The starting design is a 70-residue helical minibinder that lays its second and third helices across the β-strands of its target, a nuclear transport factor 2 family protein from Sphaerotilaceae.

Target: MNRIRTVAATSMVALIMGASMQSNAAAESTKDQVWAAELAFARTMAERDLKGFSGFVAEEAIFFAGTDVLRGRSRVVEGWSKYFVDSEAPFSWEPDQVEVLESGTLALSTGPVRDKQGSVVARFNSVWRLEAGGQWRVVFDKGSPPSPGPQR

Starting design: MDFREEIRAEMDEFEEEMIEEEAEIFEELMENLEWILEGADLDNPRMRQDIRDLLELFRQIMERRRRERR

Helix 2 rests on target Phe64, Phe140 and Lys142. Helix 3 runs from target Arg129, past Leu106 and Leu101, to Glu99. All structures and outcomes here are computational predictions, with no binding measurements behind them. Each mutant is compared with the parent, the best design so far.

## Position 35

Mutating tryptophan 35 to aspartate gives a predicted gain. In helix 2, the tryptophan lies against target Phe64, Gly66 and Lys142. Aspartate still touches Phe64 and forms a salt bridge with the lysine, suggesting that complementary charge is worth more here than bulk. This mutant becomes the parent.

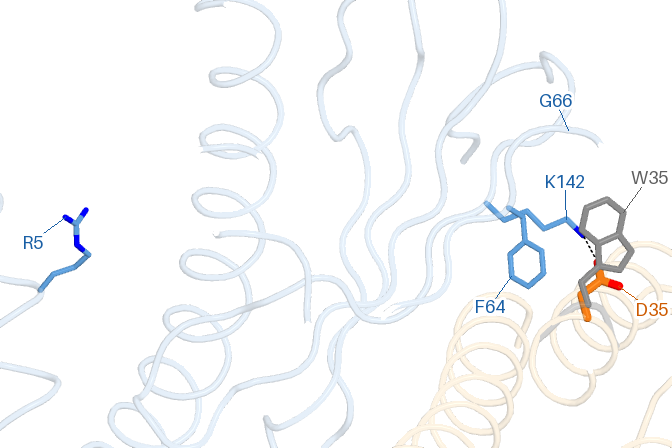
Tryptophan 35 to aspartate near target Phe64, Gly66 and Lys142, with the old side chain gray, the new orange and target residues blue. Only one of the repeated predictions is pictured each time, with dashes for its possible hydrogen bonds; the description keeps to bonds found in a majority of the models.

## Positions 29, 35 and 46

Leucine 29 to isoleucine, aspartate 35 to tryptophan and arginine 46 to glutamate together rank far worse, with no reliable placement on the target. They remove the groups bridging to target Lys142, Glu60 and Glu131. The starting design docks with Trp35, so that reversal alone seems an insufficient explanation.

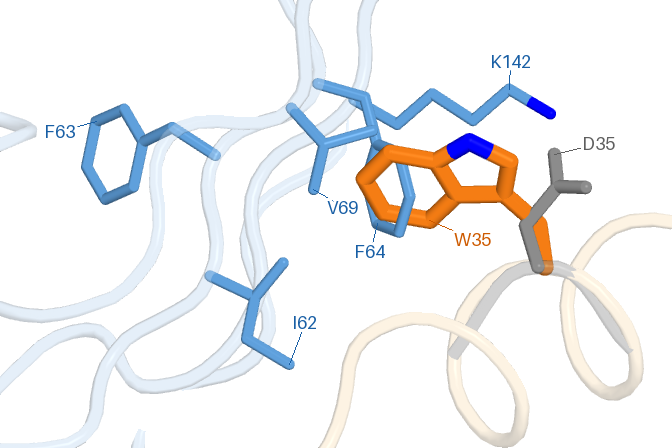
Aspartate 35 to tryptophan, overlaid on the parent's pose near target Phe64 and Lys142.

## Positions 31, 39 and 53

With glutamate 31 to aspartate, glycine 39 to valine and aspartate 53 to alanine, the design ranks better. Val39 keeps the backbone hydrogen bond to target Arg71 and adds hydrophobic packing against Ile62, Phe64 and Val69. Ala53 removes a charge beside target Leu106, while Asp31 makes no lasting contact. The valine is a plausible contributor, though not isolated. All three mutations are carried forward.

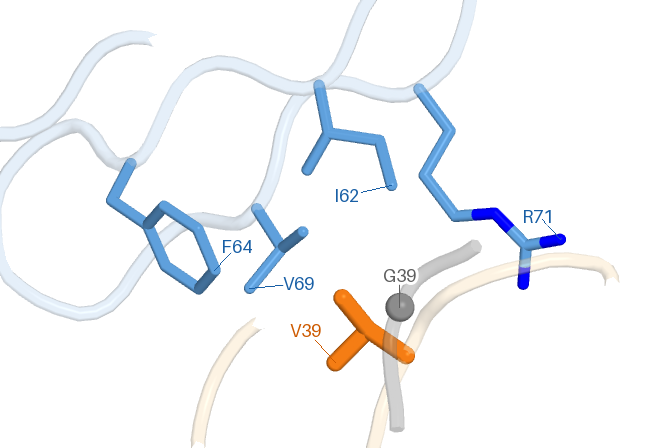
Glycine 39 to valine beside target Ile62, Phe64, Val69 and Arg71.

## Positions 28, 35, 53 and 57

Glutamate 28 to tryptophan, aspartate 35 to asparagine, alanine 53 to glycine and leucine 57 to histidine bring a large predicted loss. The docking becomes uncertain. Possible causes include the neutralized charge at 35, a helix-loosening glycine, and a polar ring where leucine nestles among target Leu101, Ala107 and Leu108.

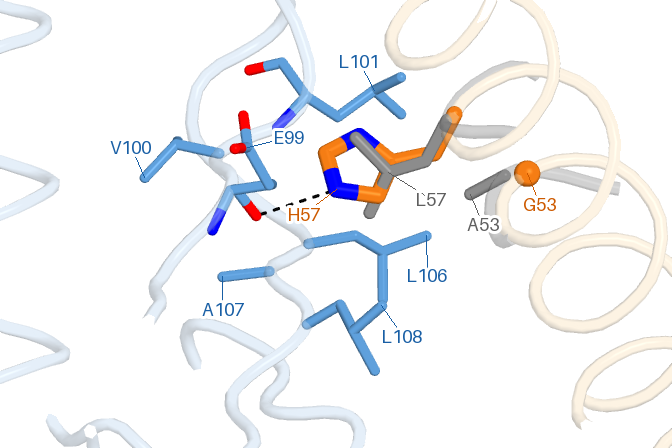
Leucine 57 to histidine and alanine 53 to glycine near target Leu101, Leu106 and Leu108.

## Positions 5, 46 and 47

The ranking hardly moves with glutamate 5 to aspartate, arginine 46 to glutamate and methionine 47 to isoleucine. Position 5 lies outside the interface. Position 46 trades one like-charged neighbor, target Arg129, for another, Glu60. Ile47 loses target Ile62 and Phe140, but binder Ile51 now reaches Phe140, perhaps compensating. The parent is retained.

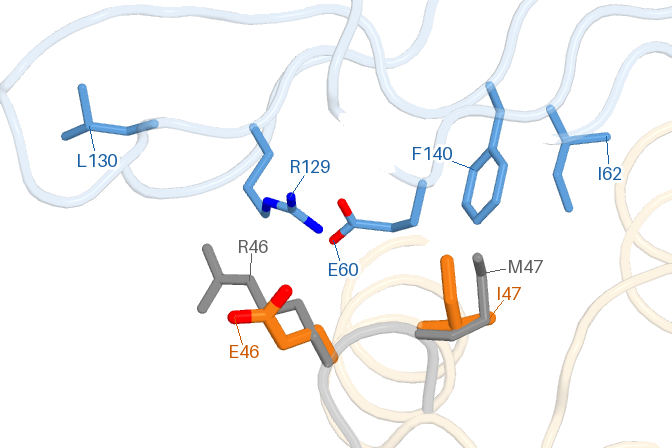
Methionine 47 to isoleucine and arginine 46 to glutamate near target Glu60, Arg129 and Phe140.

## Positions 57, 58, 60 and 64

Leucine 57 to valine, phenylalanine 58 to isoleucine, glutamine 60 to threonine and arginine 64 to alanine rank far worse. No dependable complex emerges. The smaller side chains probably cannot maintain helix 3's packing, its hydrogen bonds to the backbone of target Val100 and Glu102, or its salt bridge with target Glu99.

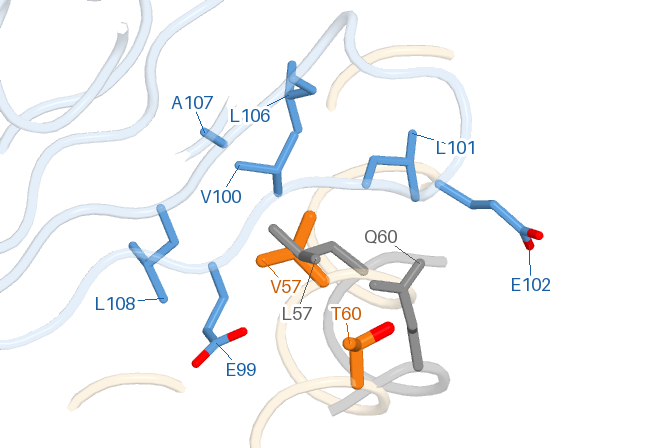
Leucine 57 to valine and glutamine 60 to threonine along target Glu99 to Glu102.

## Positions 28, 53 and 61

Combining glutamate 28 to methionine, alanine 53 to aspartate and isoleucine 61 to valine produces a predicted loss. Met28 gives up the hydrogen bond and packing with target Ser144. Asp53 returns a charge to target Leu101 and Leu106, where it may be poorly solvated. Val61 still touches target Glu99.

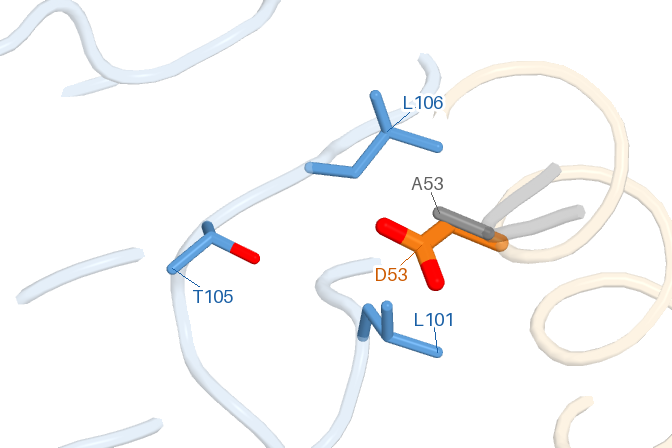
Alanine 53 to aspartate beside target Leu101 and Leu106.

## Positions 35, 46, 50 and 64

A large predicted loss follows aspartate 35 to asparagine, arginine 46 to aspartate, aspartate 50 to tyrosine and arginine 64 to lysine. The binder's placement is unresolved. The acids pairing with target Lys142 and Arg129 both disappear, and tyrosine may crowd target Phe140, but the effects cannot be separated.

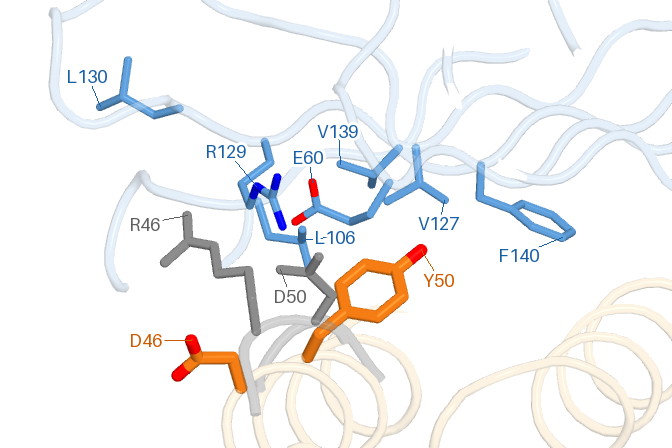
Aspartate 50 to tyrosine and arginine 46 to aspartate near target Glu60, Arg129 and Phe140.

## Position 32

Asparagine 32 to isoleucine leaves the ranking essentially unchanged. A hydrogen bond to target Lys142 gives way to packing on target Asn125, and binder Glu28 loses its hydrogen bond to target Ser144. The exchange appears even, and the parent stays.

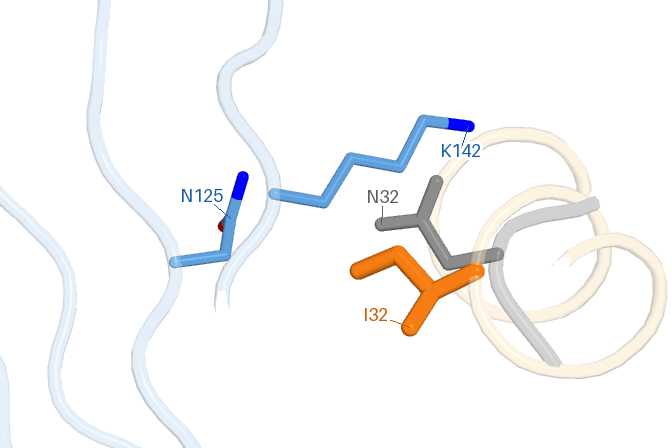
Asparagine 32 to isoleucine near target Asn125 and Lys142.

## Positions 39, 44, 53 and 61

The mutant carrying valine 39 to glycine, asparagine 44 to aspartate, alanine 53 to aspartate and isoleucine 61 to valine ranks far worse. Gly39 keeps the backbone bond to target Arg71 but vacates the hydrophobic patch, and Asp44 puts like charge near target Glu60. The other two mutations featured in a milder loss earlier, which casts suspicion on positions 39 and 44.

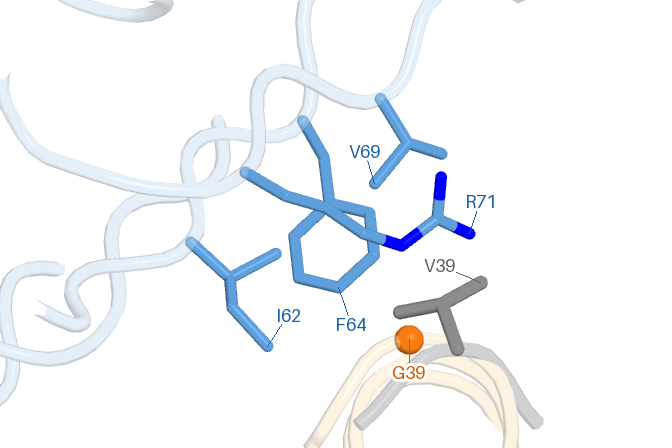
Valine 39 to glycine beside target Ile62, Phe64 and Val69.

## Positions 28, 35 and 50

Glutamate 28 to aspartate, aspartate 35 to valine and aspartate 50 to methionine rank worse. The shorter Asp28 no longer holds target Ser144. Val35 and Met50 touch target Phe64 and Val139, respectively, but this greasy packing apparently fails to repay the lost salt bridges with target Lys142 and Arg129.

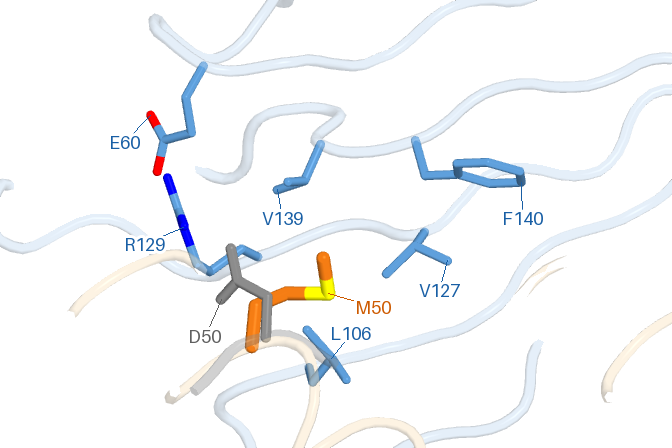
Aspartate 50 to methionine near target Arg129, Val139 and Phe140.

## Positions 39, 50 and 64

Valine 39 to tryptophan, aspartate 50 to leucine and arginine 64 to tyrosine cause a large predicted loss, leaving no convincing docked structure. Tryptophan may overfill the valine's site, while the other mutations remove the charges that pair with target Arg129 and Glu99.

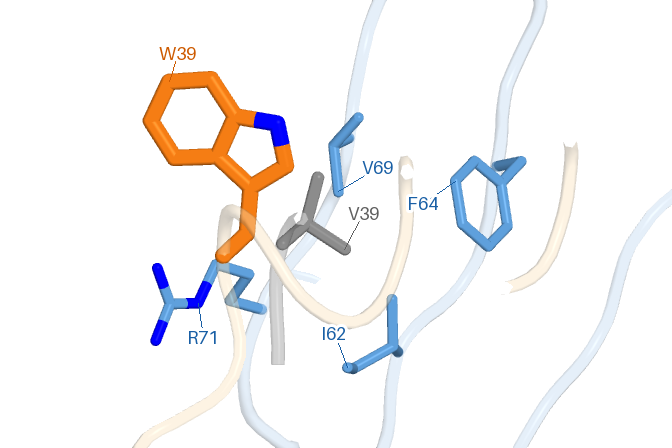
Valine 39 to tryptophan, overlaid on the parent's pose near target Ile62, Phe64 and Val69.

## Positions 28, 40 and 61

With glutamate 28 to histidine, alanine 40 to glutamate and isoleucine 61 to tyrosine, the design ranks far worse and its position is uncertain. Loop residue Ala40 only grazes target Ile62 and Arg71, and Ile61 rests on target Glu99. Larger side chains may not fit these sites.

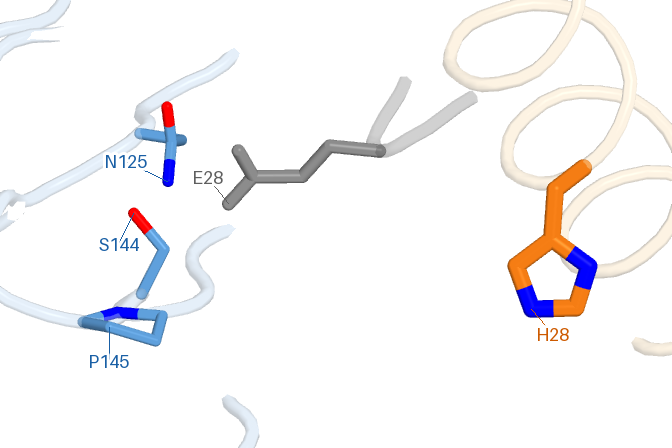
Glutamate 28 to histidine, overlaid on the parent's pose near target Ser144 and Pro145.

## Position 58

Phenylalanine 58 to alanine, on its own, gives a large predicted loss. The ring merely brushes target Leu108, so direct contact explains little. Yet without it, binder Leu57 loses target Leu108 and binder Asn32 loses its hydrogen bond to target Lys142. Effects on both helices suggest that Phe58 supports their arrangement.

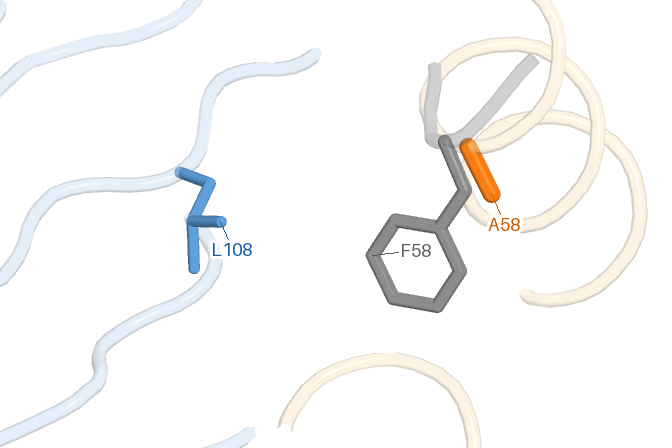
Phenylalanine 58 to alanine near target Leu108.

## Positions 19, 32, 36 and 50

Isoleucine 19 to glycine, asparagine 32 to isoleucine, isoleucine 36 to leucine and aspartate 50 to serine together rank better. Leu36 adds target Ile62 to its contacts with Phe64 and Phe140. Ser50 hydrogen-bonds to target Arg129, giving up a salt bridge but removing like charge near target Glu60. Binder Arg46 now bridges to target Glu60 and Glu131.

Ile32, neutral by itself earlier, lies against target Asn125 and Lys142, and Gly19 sits in a loop outside the interface. Credit cannot be apportioned, and all four enter the new parent.

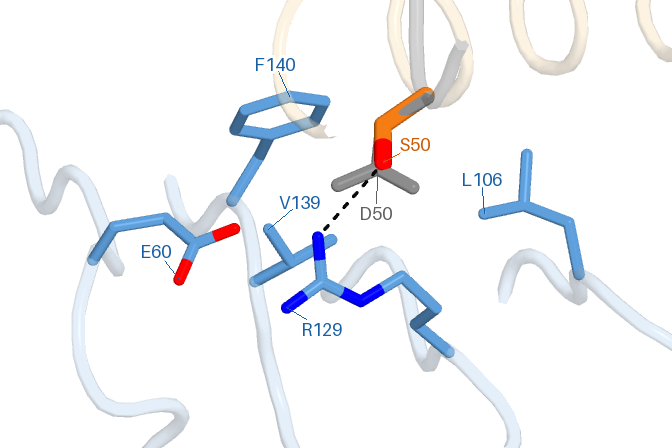
Aspartate 50 to serine near target Glu60, Arg129 and Phe140.

## Positions 28, 35 and 60

A predicted loss accompanies glutamate 28 to histidine, aspartate 35 to proline and glutamine 60 to arginine. His28 hydrogen-bonds to target Asn125, and binder Asp31 takes over the salt bridge to target Lys142. However, proline may distort helix 2, and Arg60 loses glutamine's hydrogen bonds to the target backbone.

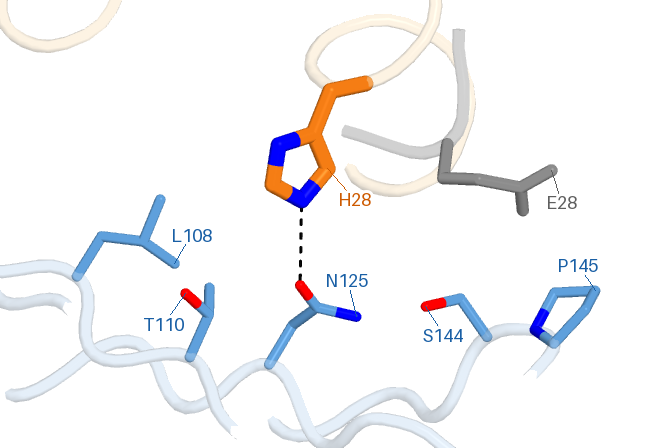
Glutamate 28 to histidine near target Asn125, Ser144 and Pro145.

## Positions 28, 29 and 46

Glutamate 28 to arginine, leucine 29 to phenylalanine and arginine 46 to leucine rank worse. Arg28 only skims target Ser144 and Pro145, while Phe29 preserves contact with target Leu108. Leu46 rests on target Arg129 but forfeits the salt bridges to Glu60 and Glu131, a likely cost.

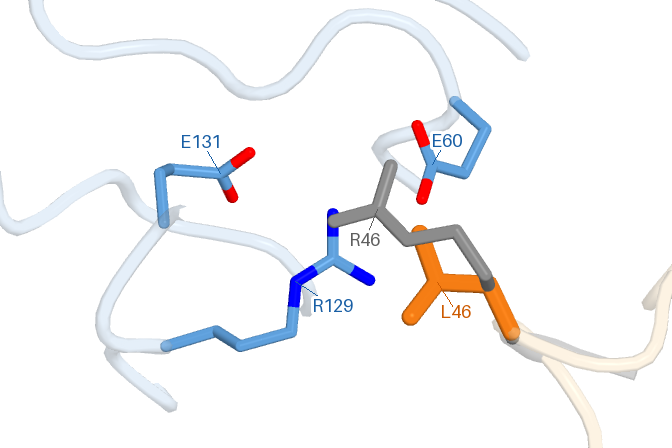
Arginine 46 to leucine near target Glu60, Arg129 and Glu131.

## What the target asks of a binder

The best design carries Gly19, Asp31, Ile32, Asp35, Leu36, Val39, Ser50 and Ala53. It ranks far better than the start, and its interface is confidently predicted.

Final design: MDFREEIRAEMDEFEEEMGEEEAEIFEELMDILEDLLEVADLDNPRMRQSIRALLELFRQIMERRRRERR

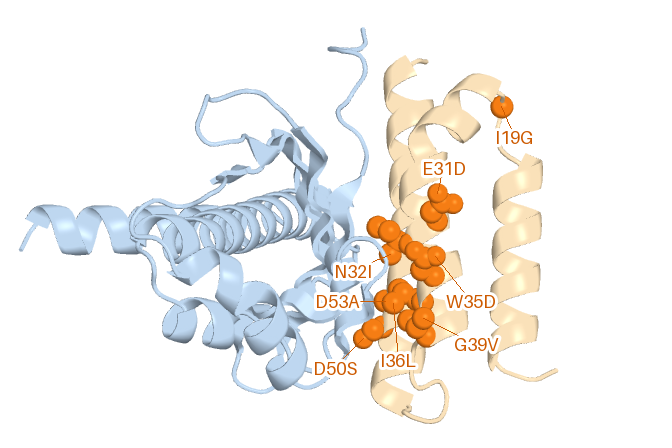
The final complex, with the target pale blue, the binder pale orange and side chains that differ from the start as orange spheres.

The predictions favor moderately sized hydrophobic side chains at the center: binder Leu36, Val39 and Met47 over the patch formed by target Ile62, Phe64 and Phe140, and binder Leu54 and Leu57 around target Leu106 and Leu108. Small, uncharged residues appear to suit binder positions 50 and 53, serine and alanine respectively.

Around this center, they favor matched polar groups: an acid at binder position 35 for target Lys142, arginine at 46 for target Glu60 and Glu131, glutamine at 60 for the target backbone, and arginine at 64 for target Glu99. Only the mutation to Asp35 is shown to help in isolation.

The clearest change to avoid is cutting binder Phe58 down to alanine. Combined mutants also argue, less directly, against glycine or tryptophan at 39, a charge at 53, replacing Glu28, and stripping several salt bridges at once.